Designing a minibinder for an alphaproteobacterial response regulatory domain

The target is a response regulatory domain-containing protein from Alphaproteobacteria.

Target sequence: MFGAPDLSRHAVLVVEDDYFLASDLIGALQDAGAKVIGPYASETAALKALTLEAPTTAVIDLNLGGGFPQFGIARELRARGIPFHLLTGYESDAIPDDLALARRFRKPVDFGELAKALAEL

Starting binder: MREAFDELRRLIRELVRDLENGEIDKEEIFRRLLEKASRIRGLPRRFAEAIANDAYYELLAAGSDKEEQAEVLREIFENLEESYEKYRREQ

Computed backbone of the complex, before any changes:
Amino acid sequence: MFGAPDLSRHAVLVVEDDYFLASDLIGALQDAGAKVIGPYASETAALKALTLEAPTTAVIDLNLGGGFPQFGIARELRARGIPFHLLTGYESDAIPDDLALARRFRKPVDFGELAKALAEL
Amino acid sequence: MREAFDELRRLIRELVRDLENGEIDKEEIFRRLLEKASRIRGLPRRFAEAIANDAYYELLAAGSDKEEQAEVLREIFENLEESYEKYRREQ
Repeated sequence: MFGAPDLSRHAVLVVEDDYFLASDLIGALQDAGAKVIGPYASETAALKALTLEAPTTAVIDLNLGGGFPQFGIARELRARGIPFHLLTGYESDAIPDDLALARRFRKPVDFGELAKALAEL
Repeated sequence: MREAFDELRRLIRELVRDLENGEIDKEEIFRRLLEKASRIRGLPRRFAEAIANDAYYELLAAGSDKEEQAEVLREIFENLEESYEKYRREQ
């Protein structure tokens, strides 16, 4: 039996400030069976959500406006042992060593590939 | 999509005005976004839900200060405009 990725056991945190991308991503994750926590367009909202929700995995865009990457969400997820993937707008700008092992997906995002990668976590 | 986005734009400006006037709070903003944006022809329901969910948590993180909440909602509006401009260019 082949099939699309199965995320029915996952609650996926989505941090992305592009509402169009976020909407499409959420649709793809829900079609794969995931519960979606988000989206959150800012580090502040995402950190607040982590005090109230317990994601199993996450998809995080490090660029949330402001012209520089924000690492606080990714570091908090790492500290909690929650695995995640990164979305990038272009080449891997200086990703800190403590986040270097996170898998990166370049925009425009292949949602099928991303969902499969999330299911492998 | 342009006409749907213009309706959404008007809705958000109305919400900012009502919040600044002390007429509504973050729960009412969430409720109105879900109800009214989901009825905008040509606007996907998941898109309306994404904006409403983000707005609620952004406002929740800002606390109870009405001026800060209004500023947060204006920033969400600016982000929405940037998202739309990026979407248009990539089409």

Every structure and outcome here is computed, so each verdict reflects a prediction of the interface rather than a laboratory measurement.

What does R46->M + K86->P do to the starting binder? The pair is predicted to be severely damaging. The binder's R46, in helix 3, rests against target I26 and G27, while its K86, in helix 4, forms a salt bridge with target D18. The mutant has no reliable binding pose. Both positive charges go and proline tends to disrupt helices, but neither mutation can be blamed individually.

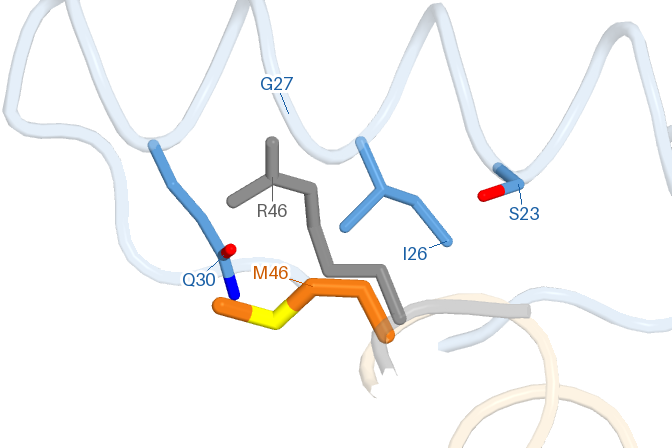
R46->M near target I26 and G27, overlaid on the earlier pose, with the old side chain gray, the new one orange and target residues blue. These views use one predicted model apiece and draw its polar contacts as dashes; the text counts only contacts that most of the models share.

How does E58->L fare? It is predicted to be highly damaging. In helix 3, E58 hydrogen bonds to target S42 and lies against A45. With leucine, no convincing complex emerges. A branched, greasy side chain may fit this partly polar spot poorly.

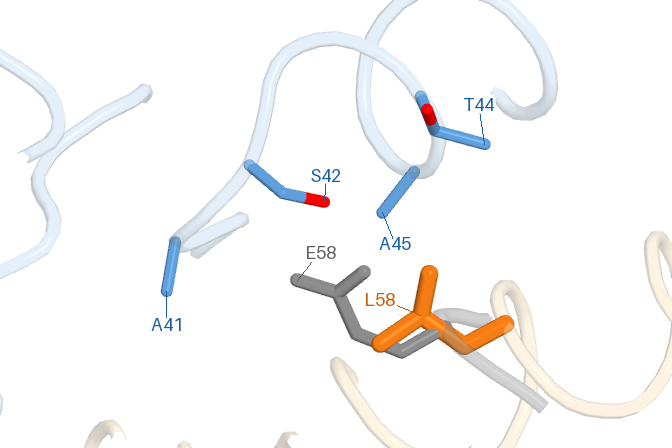
E58->L beside target S42 and A45.

What about I76->V, in helix 4? This mutation is predicted to be strongly advantageous, and it becomes the baseline. Isoleucine and valine both only graze target Y19, although the binder's S83 now also leans on that ring. Removing one methyl group may let the helix settle better, but the contacts hardly explain so large a gain.

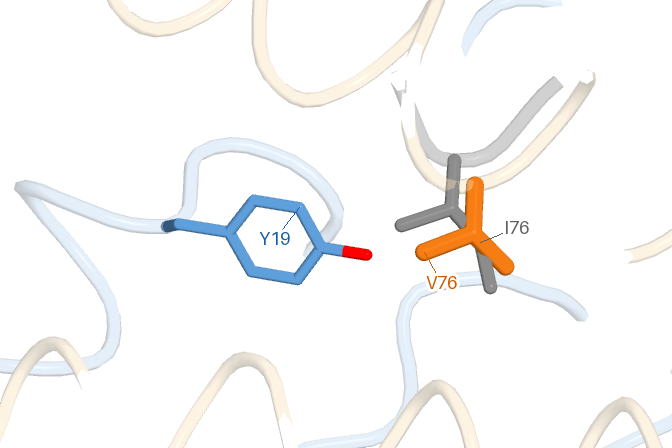
I76->V next to target Y19.

And V76->A at the same position? The prediction is that it is very damaging. Valine's light touch on target Y19 gives way to a mutant that cannot be placed with confidence. Alanine may leave too little hydrophobic bulk to support helix 4 there.

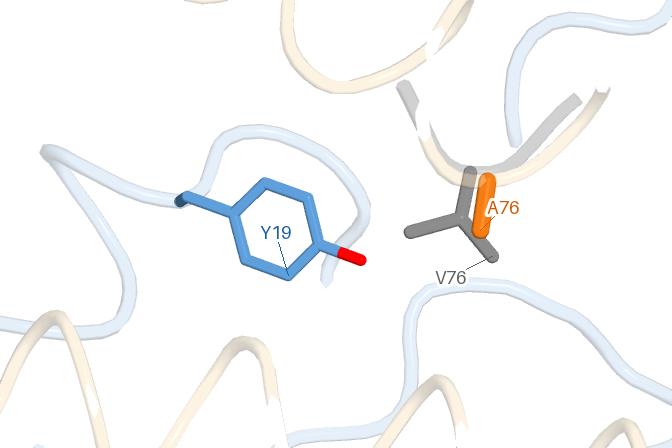
V76->A next to target Y19.

What happens with S83->K? Lysine is predicted to be severely damaging. From helix 4, S83 hydrogen bonds to the backbone of target D17 and Y19 and nestles against Y19 and F20. The mutant finds no dependable pose. Despite the acidic residues nearby, lysine is probably too long for a site so close to the target's backbone.

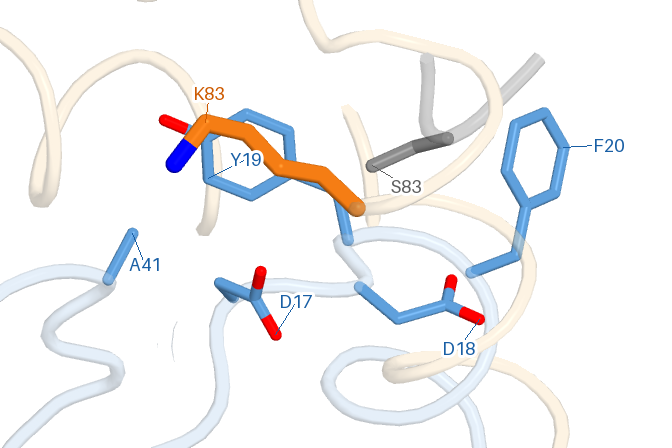
S83->K by target D17, D18, Y19 and F20, overlaid on the earlier pose.

How does the binder take E58->A? Alanine is predicted to be tolerated, with no real change, so the baseline keeps E58. The hydrogen bond to target S42 disappears and contact with A45 becomes faint, while the binder's A61 picks up target T44. That hydrogen bond therefore looks dispensable, and leucine's trouble more likely came from its shape.

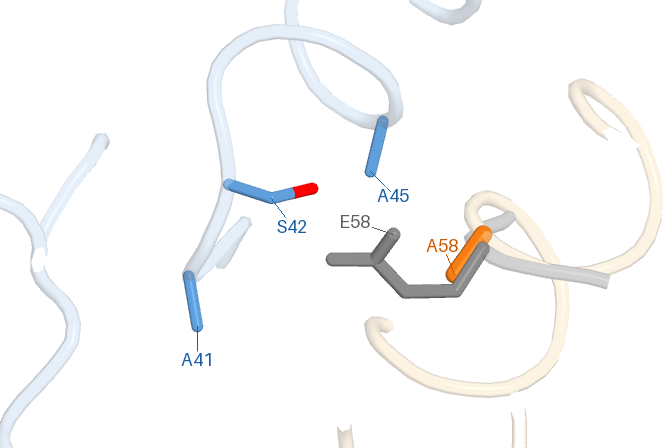
E58->A beside target S42 and A45.

What comes of N53->I, in helix 3? It is predicted to be advantageous and joins I76->V in the baseline. Asparagine hydrogen bonds to the backbone of target G38 and P39. Isoleucine gives up those bonds and lies against G38 and Y40, suggesting that this loop accepts a nonpolar cover. The binder's R46 also gains a hydrogen bond to target Q30 and a salt bridge with D31, which may contribute.

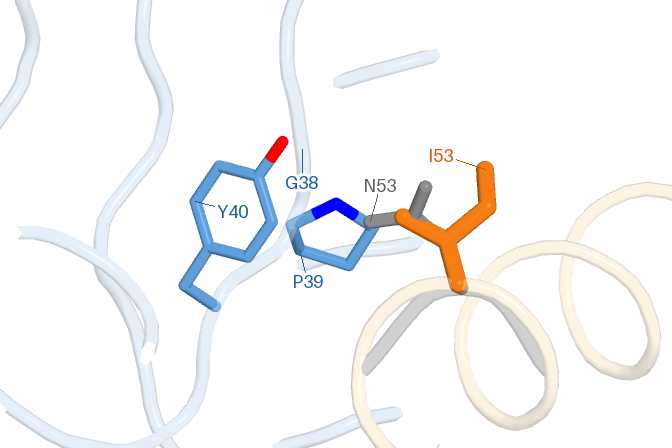
N53->I against target G38, P39 and Y40.

What is the effect of E58->F + N79->R? Together they are predicted to be highly damaging. The baseline's E58 meets target S42 and A45, while its N79, in helix 4, hydrogen bonds to the backbone of target D17 and touches Y19. With two bulkier side chains, the pose becomes uncertain. Crowding is plausible at either site, and this mutant cannot separate them.

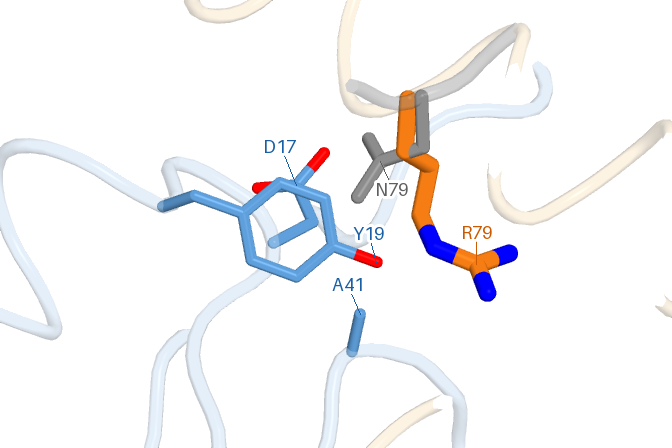
N79->R near target D17, Y19 and A41.

How does S83->D compare with the baseline? Aspartate is predicted to be very damaging. It keeps serine's hydrogen bond to the backbone of target Y19, but loses the one to D17 and puts a negative charge beside target D18. The binder's N79 also stops nestling against D17 and Y19. Repulsion from this acidic loop is a likely cause.

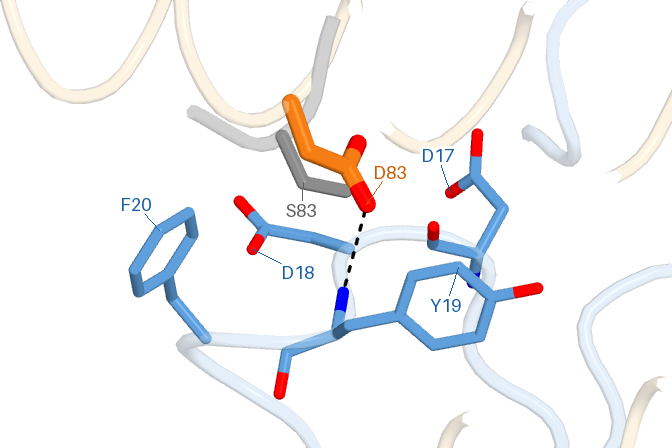
S83->D among target D17, D18, Y19 and F20.

What does E58->N bring? A severely damaging effect is predicted. Asparagine preserves the hydrogen bond to target S42 but loses glutamate's contact with A45. Since alanine is tolerated with no such bond and little contact, these changes do not explain the drop. Keeping a hydrogen bond is evidently no guarantee.

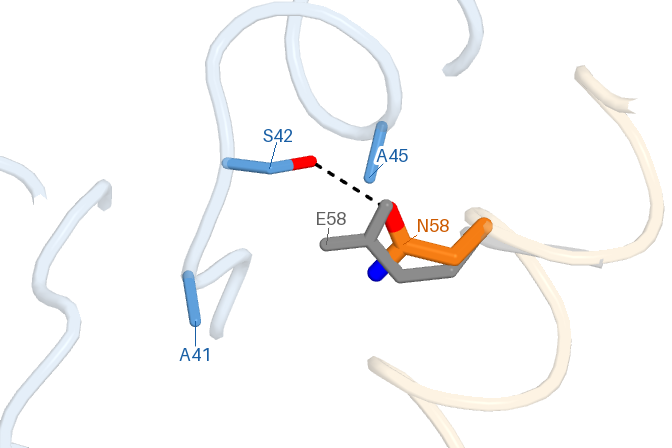
E58->N beside target S42 and A45.

What about A50->M, in helix 3? Methionine is predicted to be highly damaging. The binder's A50 sits directly against target P39, and the mutant has no trustworthy pose. Alanine's single methyl group probably fills the available room, so a longer side chain would hold the helix away from the target.

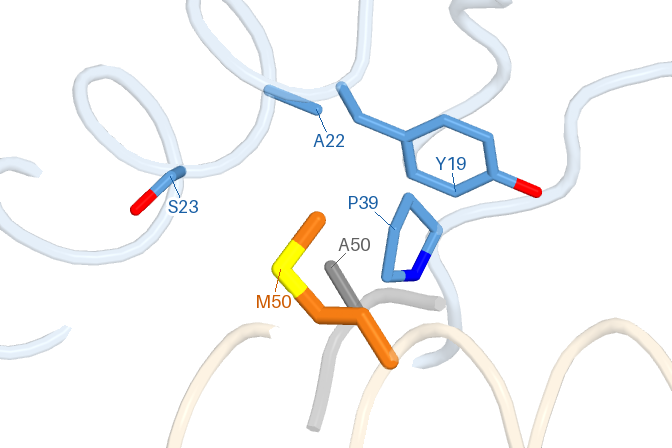
A50->M near target Y19, A22, S23 and P39.

How does I29->V + S83->N turn out? This pair is predicted to be advantageous, and both mutations enter the baseline. Binder position 29, in helix 2, makes no consistent target contact with either residue. N83 keeps serine's backbone hydrogen bonds to target D17 and Y19 and its contact with F20, while leaning on D18 instead of Y19. Elsewhere, binder F47 lets go of target S23, and binder M1 leaves F20. A neutral amide may suit this loop where aspartate does not, but the gain belongs to the pair.

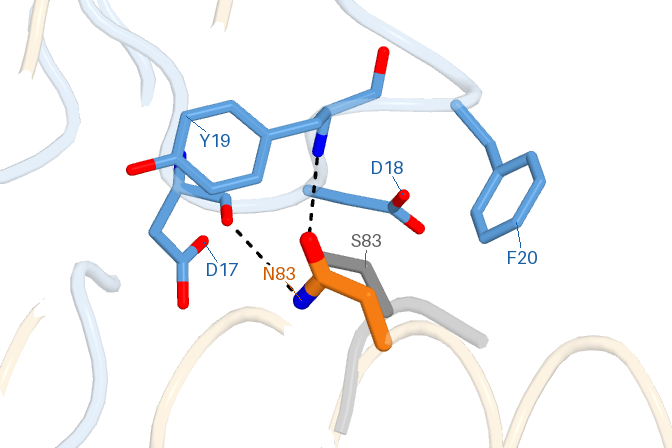
S83->N among target D17, D18, Y19 and F20.

What follows from Y57->F? It is predicted to be very damaging. In the baseline, Y57 of helix 3 lies against target Y40, A45 and A49 and hydrogen bonds to target E53. Phenylalanine lacks only the hydroxyl, yet no reliable pose remains. That polar tip seems to anchor the ring.

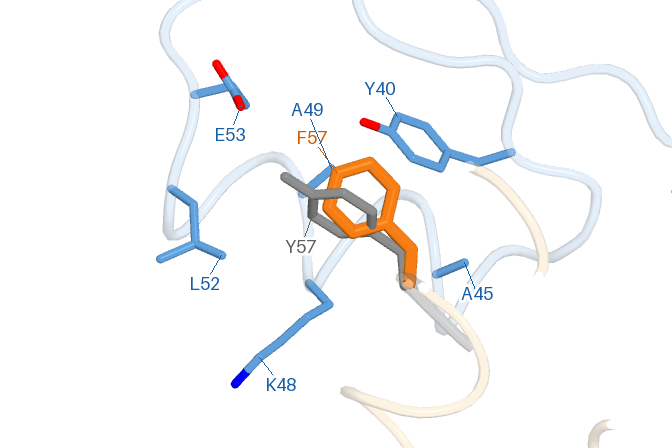
Y57->F near target Y40, A45, A49 and E53, overlaid on the earlier pose.

And the combination A50->M + Y57->F? It too is predicted to be severely damaging. The mutant replaces the small side chain facing target P39 and removes the hydroxyl that reaches target E53, leaving the complex poorly defined. Each mutation has already done harm alone, and there is no sign that they compensate for each other.

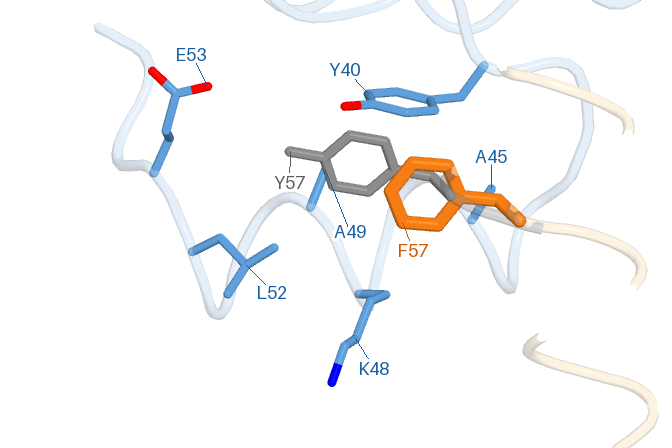
Y57->F, within the double mutant, near target Y40, A45, A49 and E53.

Where does V76->F lead? Phenylalanine is predicted to be highly damaging. Valine only brushes target Y19, but an aromatic ring in its place leaves no convincing pose. With alanine also poor and isoleucine well behind valine, this position appears to have a narrow size preference, perhaps set by the binder's own packing.

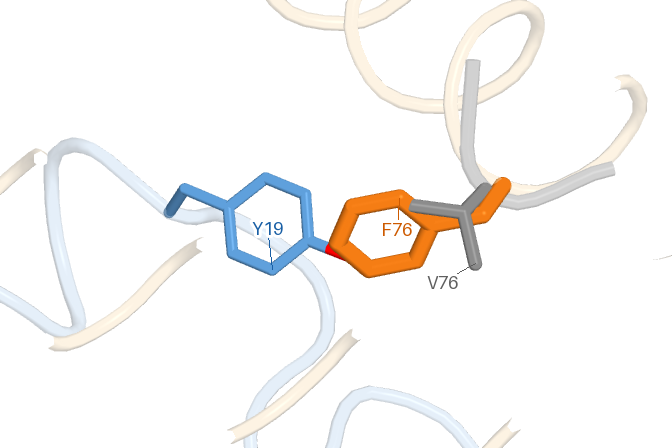
V76->F next to target Y19, overlaid on the earlier pose.

What does A50->M do alone, now that the baseline carries V29 and N83? Again it is predicted to be very damaging. Alanine's fit against target P39 is replaced by an uncertain pose, so the changes in other helices apparently make no extra room here.

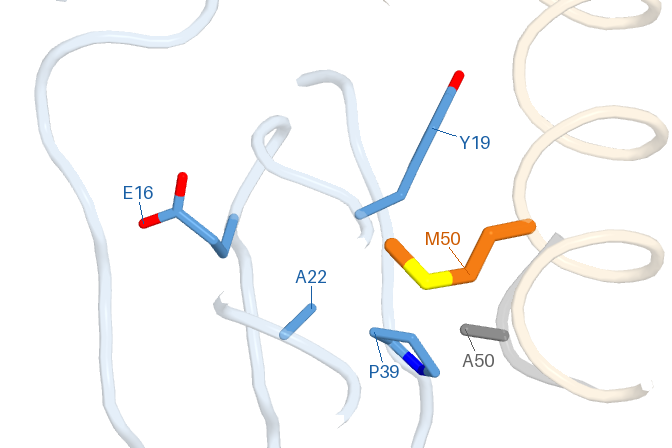
A50->M near target E16, Y19, A22 and P39.

How about A50->M + E58->N? The prediction is a severely damaging result. Both residues being replaced lie on helix 3, one facing target P39 and the other S42 and A45, and the mutant cannot be placed reliably. Either mutation could be enough, given how each fared separately.

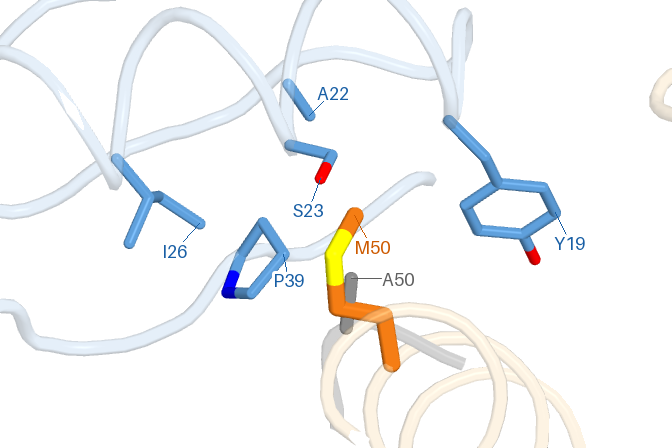
A50->M, within the double mutant, near target Y19, S23, I26 and P39.

What happens with A50->M + Y87->F? These mutations are predicted to be highly damaging together. In the baseline, A50 touches target P39 and Y87, in helix 4, rests on target F20. The mutant has no dependable pose. Because A50->M does this by itself, the result says little about whether Y87 needs its hydroxyl.

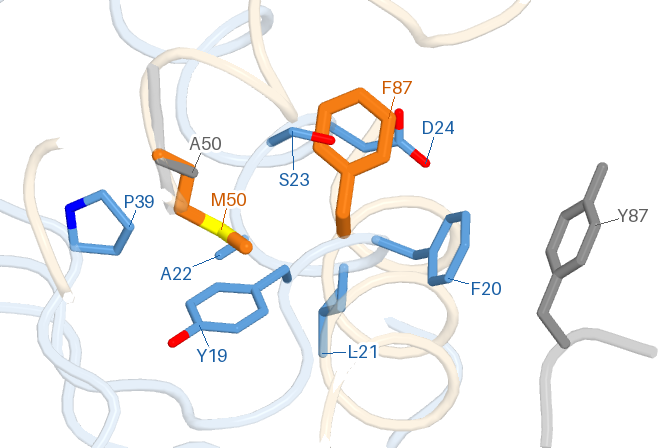
A50->M + Y87->F near target Y19, F20, S23 and P39, overlaid on the earlier pose.

What is the verdict on N83->G? Glycine is predicted to be damaging, though less so than lysine or aspartate were on earlier baselines. The hydrogen bonds to the backbone of target D17 and Y19 vanish, as does contact with D18, leaving a faint touch on F20. Binder F47 regains target S23 and binder Y84 meets F20, which may soften the loss. Glycine could also loosen the helix.

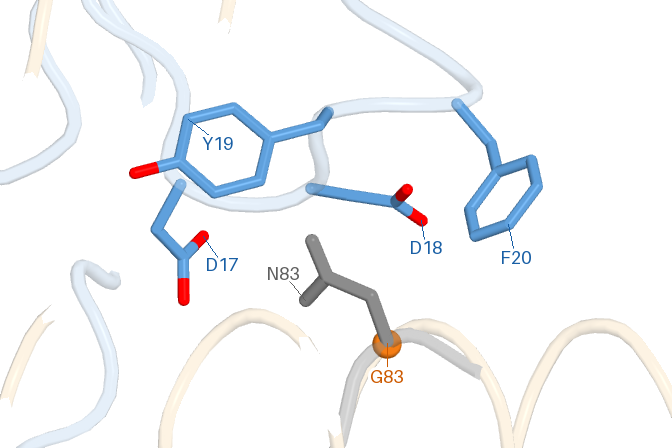
N83->G among target D17, D18, Y19 and F20.

The best design overall carries I29->V + N53->I + I76->V + S83->N. It is predicted to be far better than the starting binder, and its modelled interface is a confident one.

Final binder: MREAFDELRRLIRELVRDLENGEIDKEEVFRRLLEKASRIRGLPRRFAEAIAIDAYYELLAAGSDKEEQAEVLREVFENLEENYEKYRREQ

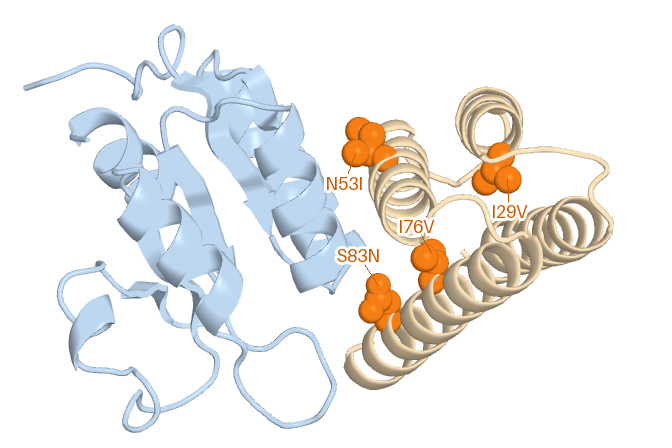
The final complex, with the target pale blue, the binder pale orange and the side chains that differ from the start as orange spheres.

For this target, the predictions favor a binder whose helices 3 and 4 surround Y19 and F20 with nonpolar and aromatic side chains. Binder F47, I51 and L80 meet Y19, F47 and Y87 meet F20, and D54 hydrogen bonds to Y19 and the backbone of A41. Binder R46 and K86 pair with target D31 and D18, N79 bonds to the D17 backbone, and L60 and A61 rest on K48. These roles come from the modelled structure, as none of those binder residues was changed alone.

The mutants point to a small alanine at binder position 50 against target P39, a nonpolar isoleucine at 53 over G38, and a tyrosine at 57 whose hydroxyl reaches target E53. Position 76 does best with valine. Position 83 favors a compact, neutral side chain that can hydrogen bond to the backbone of target D17 and Y19, either serine or the asparagine that arrived with V29. Position 58 accepts glutamate or alanine.

The predictions argue against methionine at 50, losing the hydroxyl at 57, leucine or asparagine at 58, alanine or phenylalanine at 76, and lysine, aspartate or glycine at 83.